The target is the YlbF family regulator from Agrilactobacillus fermenti.

Target sequence (residues named without a prefix): MADKQLDQQLAALPADIRQALTAVTEAIAAVPTIQTYQQIEAQVKHNRPLQKQQQQLERAQKEIVAYQRIQKNKAALAAKTKADHLEKAIETDPLTIAYRQSLYEANELLEYMTHYFQAQLDKILADKDQ

Starting antibody Fv (heavy chain H: and light chain L:, each numbered sequentially): VH: EVQLVESGGGLVQPGRSLTLSCGASGFTFSNYAMHWVRQAPGKGLEWVSGISSDGSSTGYADSVKGRFIISRDNAKNSLYLHMRSLTAEDTALYYCAKGHRVAIHGILGPDYWGQGTLVTVSS VL: QSVLTQPPSVSAAPGQKVAISCSGSTSTIEYSRVSWYQQFPGTAPKLLLYDDNKRASGIPDRFSGSKSGTSATLGITGLQTGDEAVYFCSTWQVLLKRQLFGGGTKLTVL

Structure prediction before any mutation:
Amino acid sequence: MADKQLDQQLAALPADIRQALTAVTEAIAAVPTIQTYQQIEAQVKHNRPLQKQQQQLERAQKEIVAYQRIQKNKAALAAKTKADHLEKAIETDPLTIAYRQSLYEANELLEYMTHYFQAQLDKILADKDQ
Amino acid sequence: EVQLVESGGGLVQPGRSLTLSCGASGFTFSNYAMHWVRQAPGKGLEWVSGISSDGSSTGYADSVKGRFIISRDNAKNSLYLHMRSLTAEDTALYYCAKGHRVAIHGILGPDYWGQGTLVTVSS
Amino acid sequence: QSVLTQPPSVSAAPGQKVAISCSGSTSTIEYSRVSWYQQFPGTAPKLLLYDDNKRASGIPDRFSGSKSGTSATLGITGLQTGDEAVYFCSTWQVLLKRQLFGGGTKLTVL
């Protein structure tokens, strides 16, 4: 379900404010940092070998819990060893490294923009107290 | 200011189920990943589960995978943890926690924590 | 679940400095970003540092972070009795979609 409250709030804004928000959103989507993240995210989503490793890991993790519950400690240890190897392989894959870095950079940019907008608003409000 | 209020904890028998809730306010809930982190009495922190801002991606600690289900309702600013097949090892104070920053997609670690809800699993 | 190793305890006198280590691996420390949390008895944890060395809002500059290879360090200078707490390091594994916490280090200010 779409967020009806947000849509209603946006529709209630004056048209020039809505157009400015749209322009900012389009400009953000064009920033190289954001585009790089989107391209790498798409590569991750369509990388079948990496997806297969994630599925194998998920299965191995469930086996650990299942064997521990029936007190088969040797089998649980074997499943844990398999899971550890898969975790290392996934986390050291060059695509995983690139995805992690691009996500950090994109989120850092968005955080900077959020703080910048807040600082500009605070400055405007302080200047108008005169 | 960020507020996270956990509820739904209590005393339950082993093998039973319990649902924890977390009501959020003071931030745009739908922009942030959310987490459950637990702390057994006198012990360290153990991450339990996390969910991305739109709910499309979830993660679970090995100790709870297959038994716990995290979910969120962005229209109600609420986070949930559905716990099945509880054991004494699940006894802990369960914290709801907000992800560190606005995320495009994915799960980022916590920066704000609630006060927790106590779950005691005992026969 | 703790693949992040911290000393169980450290101590130093008021006014001195202390370093709390967090050891991991290439994937858990070197290629990841480290966060640090402070927890007083009976309270929820509080974020101190994120992205290896950035201070959260309201955290004084006597708290600092660094990372070298597979080890991260929380530094505290000008120790105060109010700094007695347990300190946890943490990292997030993006594709594995999970948070890791160190076992915690209890700081005692003598």

Every structure and every effect on binding described here is computed, not measured.

## Trial 1: H:103 and H:104

What do H:A103->I and H:I104->A, neighbours in CDR-H3, do to the starting design?

Prediction: The variant scores above the start, and both mutations are kept. H:I104 lies against Y37, A106 and L110, with a backbone hydrogen bond to N107, which H:A103 only grazes. Afterwards H:I103 covers that hydrophobic patch and H:A104 has no steady contact, so the patch may simply be easier to reach from H:103. A potentially repulsive approach of H:D62 to E87 also disappears.

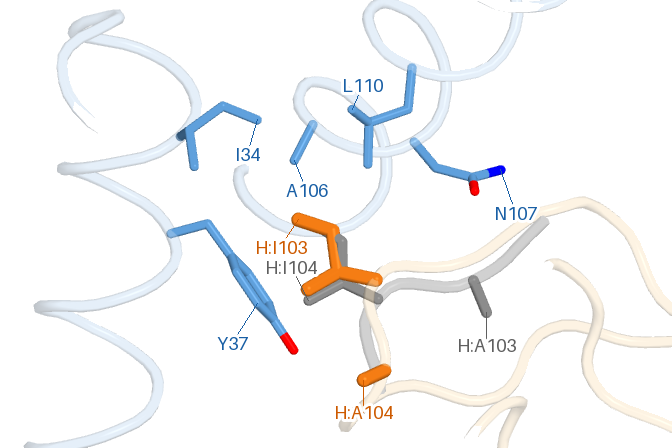
H:A103->I and H:I104->A near Y37, A106, N107 and L110, with old side chains gray, new ones orange and target residues blue. Throughout, dashed lines are the polar contacts of just the one model drawn; some don't hold up in repeat predictions, and the text doesn't count them.

## Trial 2: H:107 and L:95

What follows from H:I107->W in CDR-H3 with L:L95->S in CDR-L3?

Prediction: The effect is strongly negative, with no reliable pose for the variant. In the best design so far, L:L95 nestles among L50, Q54, I90, T96 and Y99, a site that small, polar serine probably cannot fill. H:I107 has no steady contact, though a bulky tryptophan there could also interfere.

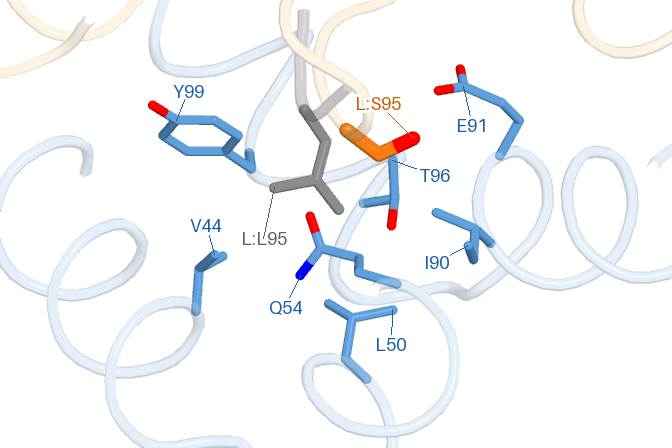
L:L95->S overlaid on the earlier pose, near L50, Q54, I90, T96 and Y99.

## Trial 3: H:31 and L:96

How does the design respond to H:N31->L in CDR-H1 and L:L96->F in CDR-L3?

Prediction: It is predicted to bind more tightly, and both mutations carry forward. H:31 has no steady contact in either form. Leucine at L:96 touches L57, E87 and I90, whereas phenylalanine rests against Q54, and the salt bridge from L:R98 to E87 is lost. These contacts do not explain the gain.

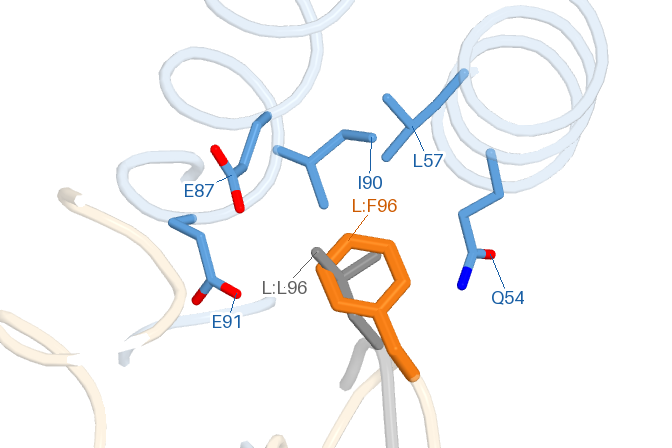
L:L96->F with Q54, L57, E87, I90 and E91.

## Trial 4: H:32 and L:33

What happens with H:Y32->D in CDR-H1 and L:R33->F in CDR-L1?

Prediction: This pair scores far below the best design so far. L:R33 lies against Y104 and forms a salt bridge with E108. Phenylalanine keeps the Y104 contact but has no charge to offer E108, a plausible cost. H:32 also loses its faint touch on T114, and the pose shifts, bringing L:Y50 to E111.

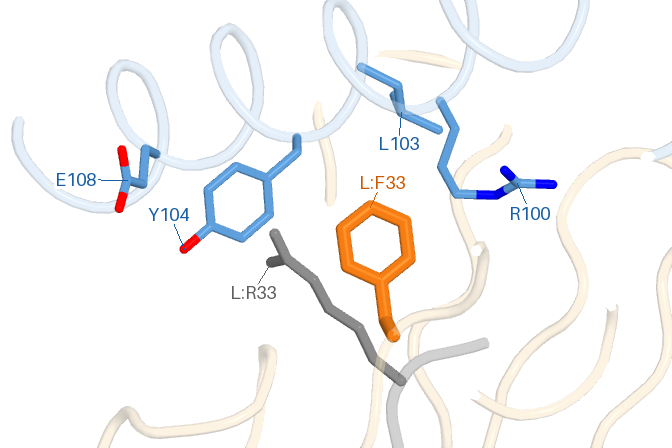
L:R33->F with R100, L103, Y104 and E108.

## Trial 5: H:104 and L:96

What comes of H:A104->P in CDR-H3 together with the reversion L:F96->L?

Prediction: The effect is negative. Leucine gives up phenylalanine's contact with Q54 and only brushes L57, E87 and E91, although the salt bridge from L:R98 to E87 returns. The result fits a preference for the larger ring at L:96. However, proline could constrain CDR-H3 even without a steady target contact.

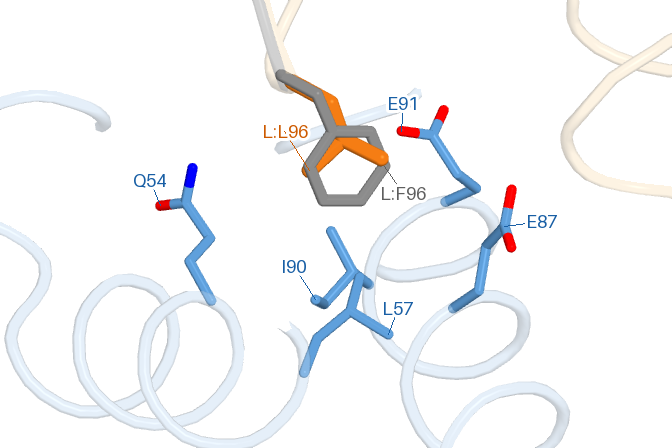
L:F96->L with Q54, L57, E87, I90 and E91.

## Trial 6: H:102 and L:95

How do H:V102->H in CDR-H3 and L:L95->Y in CDR-L3 fare?

Prediction: The variant scores above the best design so far and replaces it. L:L95 at this stage touches Q54 and Y99, while tyrosine reaches V44, L50, Q54, I90 and T96 and hydrogen-bonds to Q54. A large ring with a polar tip seems suited to this mixed nonpolar and polar site. H:102 trades L110 for N107, L:F96 gains E87, and the L:R98 salt bridge to E87 re-forms, so the credit cannot be assigned to one mutation.

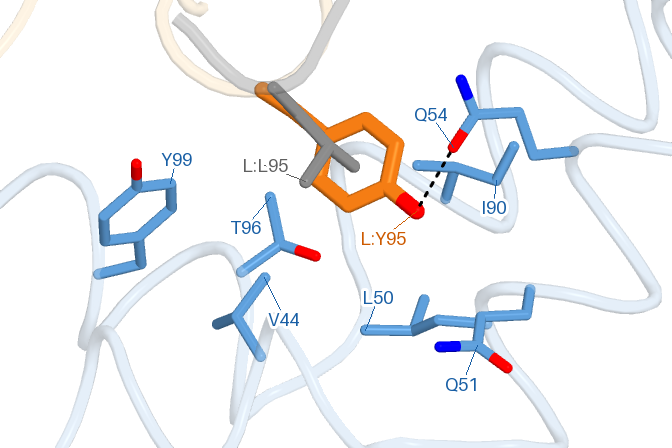
L:L95->Y among V44, L50, Q54, I90, T96 and Y99.

## Trial 7: L:31 and L:56

What is the effect of L:Y31->E in CDR-L1 with L:A56->P in CDR-L2?

Prediction: It is strongly negative, and the antibody cannot be placed with confidence. L:Y31 sits against E91, T92 and R100, and its backbone hydrogen-bonds to R100. Glutamate removes the ring and would put negative charge near E91, which may cause repulsion. L:A56 has no steady contact, but proline might alter its loop.

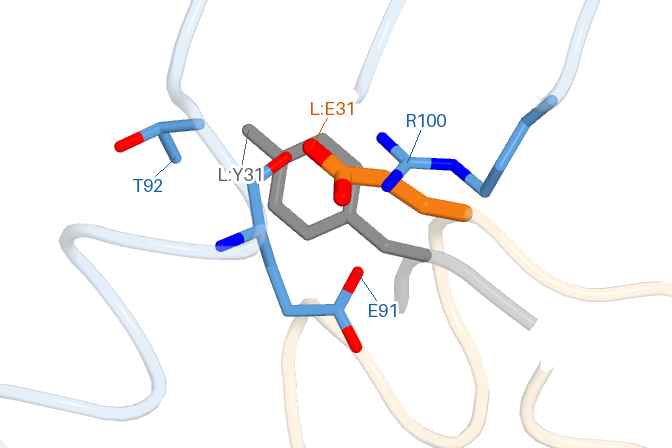
L:Y31->E overlaid on the earlier pose, beside E91, T92 and R100.

## Trial 8: H:107 and L:95

Where do H:I107->L in CDR-H3 and L:Y95->I in CDR-L3 leave the design?

Prediction: The variant is predicted to bind much more weakly. H:I107 now lies along L103, Y104 and N107, contacts that leucine fails to hold despite its equal size. L:I95 touches I90, T96 and Y99 but loses V44, L50 and the hydrogen bond to Q54. Shape and reach appear to matter beyond hydrophobicity, and a new salt bridge from L:K54 to E108 does not compensate.

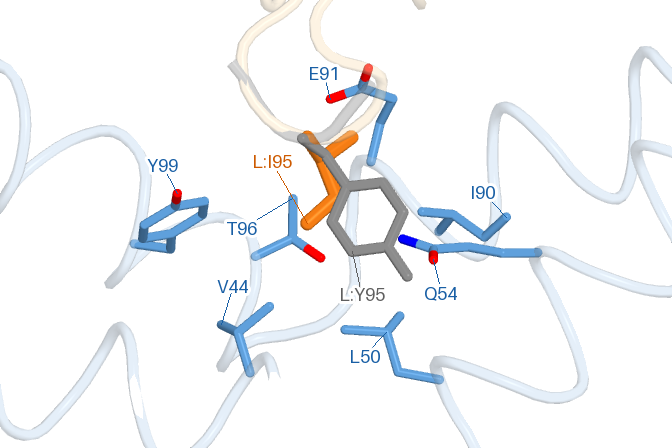
L:Y95->I among V44, L50, Q54, I90, T96 and Y99.

## Trial 9: H:53 and L:31

What does H:S53->G in CDR-H2 do alongside L:Y31->E in CDR-L1?

Prediction: The pair scores far below the best design so far. H:53 has no steady contact before or after, while L:31 loses its hold on E91, T92 and R100 entirely. The pose shifts, and the hydrogen bond from L:Y95 to Q54 goes too. Glutamate, shared with trial 7, is the likelier cause.

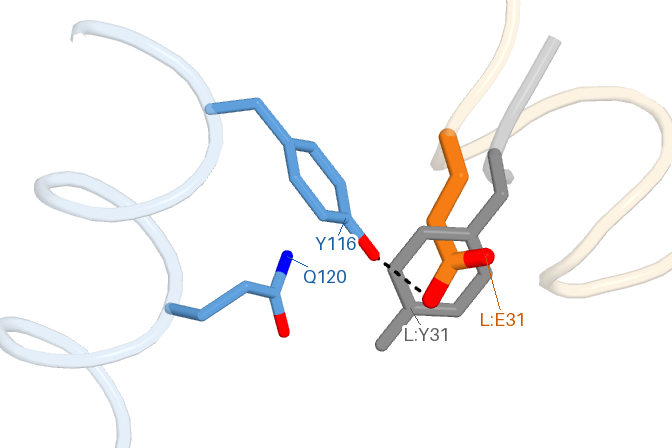
L:Y31->E with the old binder overlaid on the new pose, and target residues Y116 and Q120.

## Trial 10: L:30 and L:99

What results from L:E30->R in CDR-L1 and L:Q99->A in CDR-L3?

Prediction: The effect is strongly negative, and no dependable pose emerges. Neither original residue steadily touches the target, so direct contacts offer no explanation. Each sits next to an interface residue, L:Y31 or L:R98, and might help shape its loop.

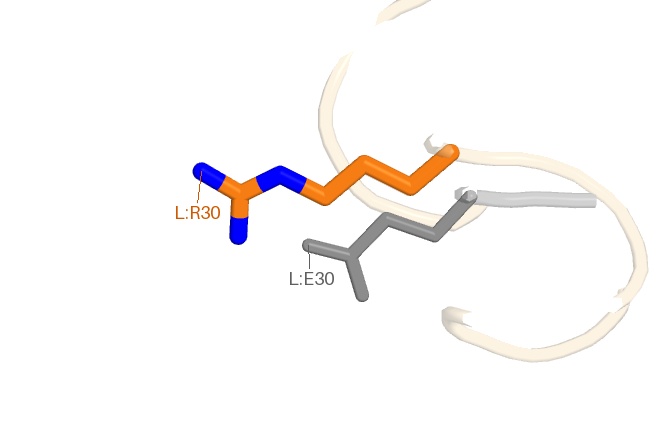
L:E30->R overlaid on the earlier pose, with no target residue near enough to draw.

## Trial 11: L:31 and L:52

How does L:Y31->E in CDR-L1 fare with L:D52->N in CDR-L2?

Prediction: Binding is predicted to be much weaker, and the pose is unresolved. L:D52 has no steady target contact, whereas L:Y31 meets E91, T92 and R100. Glutamate at L:31 has now accompanied a large loss with three different partner mutations, suggesting that an acid is poorly tolerated here despite the nearby R100.

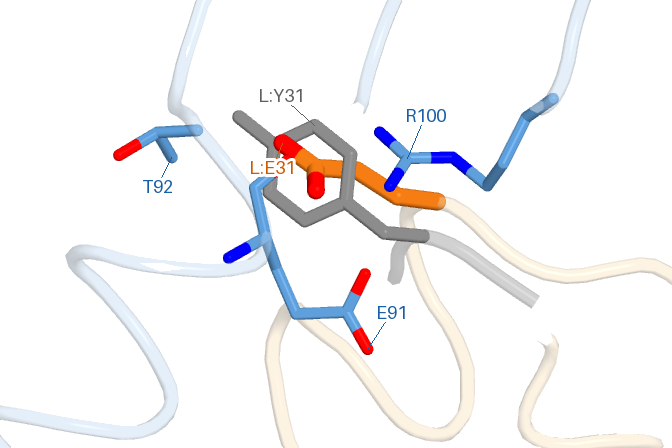
L:Y31->E superimposed on the earlier pose, near E91, T92 and R100.

## Trial 12: H:103 and L:33

What happens with H:I103->F in CDR-H3 and L:R33->Y in CDR-L1?

Prediction: The variant scores below the best design so far. H:F103 keeps isoleucine's contacts with Y37 and L110 and adds L103, A106 and N107, including a backbone hydrogen bond to N107. L:Y33 stays against Y104 but lacks the salt bridge to E108, and the pose shifts. Losing that bridge may outweigh the broader packing, so phenylalanine itself is not ruled out.

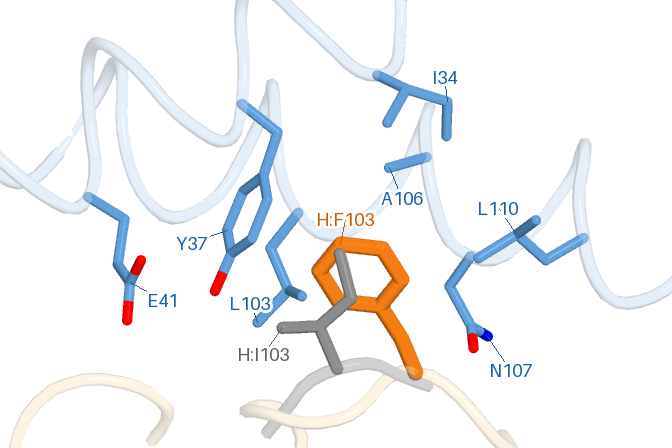
H:I103->F with Y37, L103, A106, N107 and L110.

## Trial 13: L:33 and L:95

What do L:R33->K in CDR-L1 and L:Y95->S in CDR-L3 do together?

Prediction: Their effect is strongly negative. Lysine keeps the positive charge and the Y104 contact but does not bridge to E108, so arginine's length and geometry may matter. L:S95 hydrogen-bonds to E91 and, through its backbone, to Q54, but tyrosine's packing is gone. The pose shifts, bringing H:R67 near the like-charged R69.

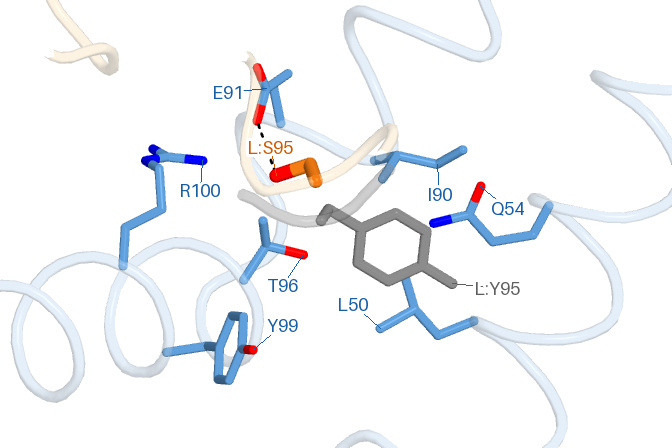
L:Y95->S with L50, Q54, I90, E91, T96 and Y99.

## Trial 14: L:54 and L:95

What follows from L:K54->L in CDR-L2 with L:Y95->S in CDR-L3?

Prediction: The pair scores far below the best design so far, and its placement is uncertain. L:K54 has no steady contact to lose, while L:Y95 spans V44, L50, Q54, I90 and T96. As in trials 2 and 13, serine probably leaves that site underfilled.

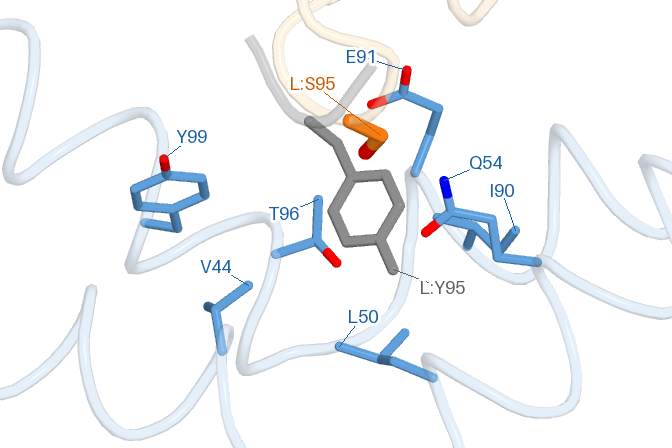
L:Y95->S overlaid on the earlier pose, among V44, L50, Q54, I90 and T96.

## Trial 15: H:32 and L:33

How does the design respond to H:Y32->M in CDR-H1 and L:R33->L in CDR-L1?

Prediction: It is predicted to bind far more weakly, with no trustworthy pose. H:Y32 only skims T114, whereas L:R33 engages both Y104 and E108. Leucine cannot form a salt bridge, which makes it the more likely source of the loss.

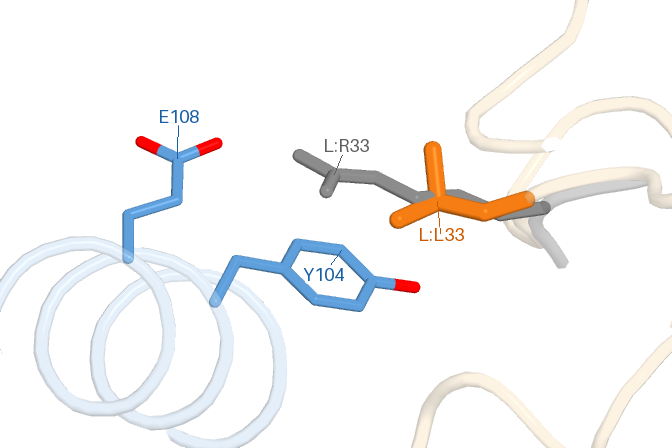
L:R33->L overlaid on the earlier pose, beside Y104 and E108.

## Trial 16: L:33 and L:95

What comes of L:R33->W in CDR-L1 with L:Y95->N in CDR-L3?

Prediction: The effect is strongly negative, and the modelling settles on no clear pose. Tryptophan cannot supply arginine's charge to E108, and asparagine is probably too short and polar to replace tyrosine against V44, L50 and I90. Either mutation could account for the drop.

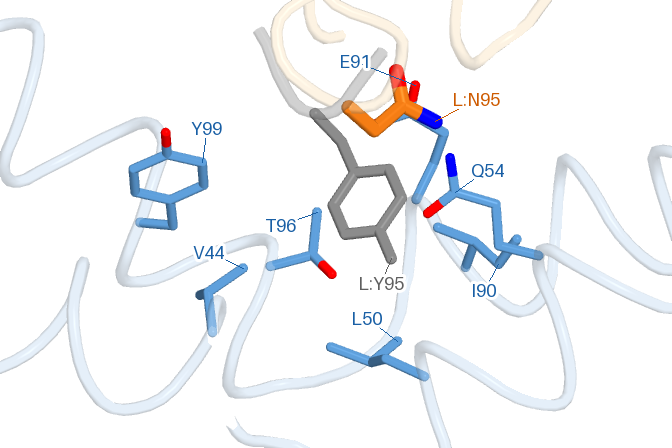
L:Y95->N overlaid on the earlier pose, among V44, L50, Q54, I90 and T96.

## Trial 17: H:102 and L:31

What is the effect of H:H102->A in CDR-H3 and L:Y31->S in CDR-L1?

Prediction: The variant scores below the best design so far. Histidine rests against N107, while alanine only grazes N107 and L110. L:S31 keeps the backbone hydrogen bond to R100 and adds a hydrogen bond to E91, but loses the ring's packing against E91, T92 and R100. Those bonds may explain why the loss is milder than in the variants with glutamate here.

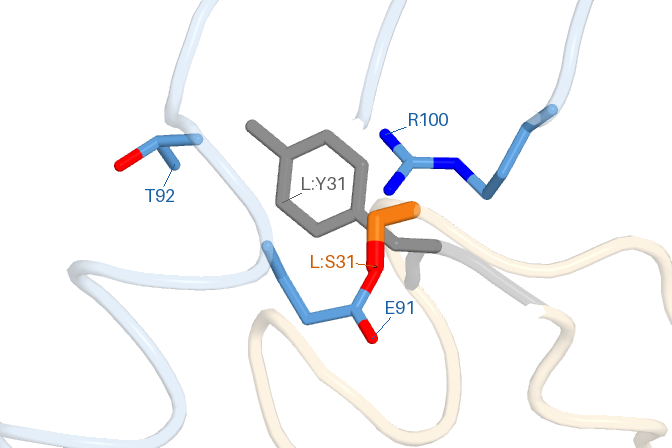
L:Y31->S with E91, T92 and R100.

## The final design

The best design overall comes from trial 6 and carries H:N31->L, H:V102->H, H:A103->I, H:I104->A, L:L95->Y and L:L96->F. It is predicted to bind much more tightly than the start, with moderate confidence in the modelled interface.

Final sequence: VH: EVQLVESGGGLVQPGRSLTLSCGASGFTFSLYAMHWVRQAPGKGLEWVSGISSDGSSTGYADSVKGRFIISRDNAKNSLYLHMRSLTAEDTALYYCAKGHRHIAHGILGPDYWGQGTLVTVSS VL: QSVLTQPPSVSAAPGQKVAISCSGSTSTIEYSRVSWYQQFPGTAPKLLLYDDNKRASGIPDRFSGSKSGTSATLGITGLQTGDEAVYFCSTWQVYFKRQLFGGGTKLTVL

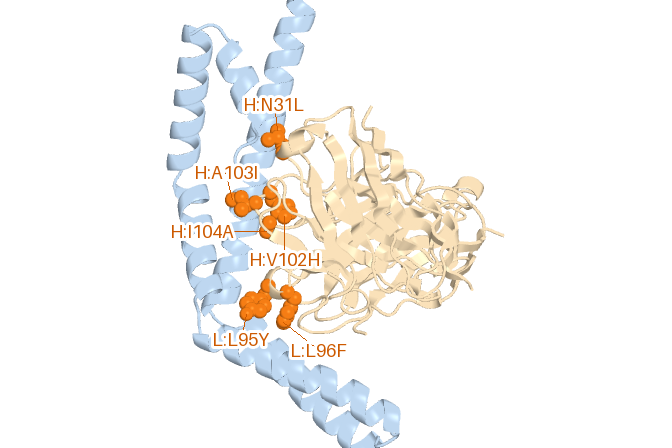
The final complex, with the target pale blue, the binder pale orange and side chains that differ from the start as orange spheres.

## What this target wants

The predictions favor a binder that covers the target's helices with CDR-L3, CDR-L1 and CDR-H3, though the paired mutations make each single preference an inference. In CDR-L3, they favor a large ring with a hydrogen-bonding tip at L:95, tyrosine reaching V44, L50, I90 and Q54. Beside it, L:V94 lies against Y99, R100, L103 and Y104, L:F96 covers L57, E87, I90 and E91, and L:R98 pairs with E87.

In CDR-L1, the favored residues are tyrosine at L:31, against E91, T92 and R100, and arginine at L:33, against Y104 and paired with E108. In CDR-H3, they are a sizeable hydrophobic residue at H:103 for Y37 and L110, isoleucine at H:107 for L103, Y104 and N107, and, more tentatively, histidine at H:102 for N107.

The predictions argue against small polar residues or isoleucine at L:95, glutamate at L:31, and any tested replacement for L:R33, even lysine. They also suggest caution at L:E30 and L:Q99, where mutating residues with no steady target contact still brings a large predicted loss.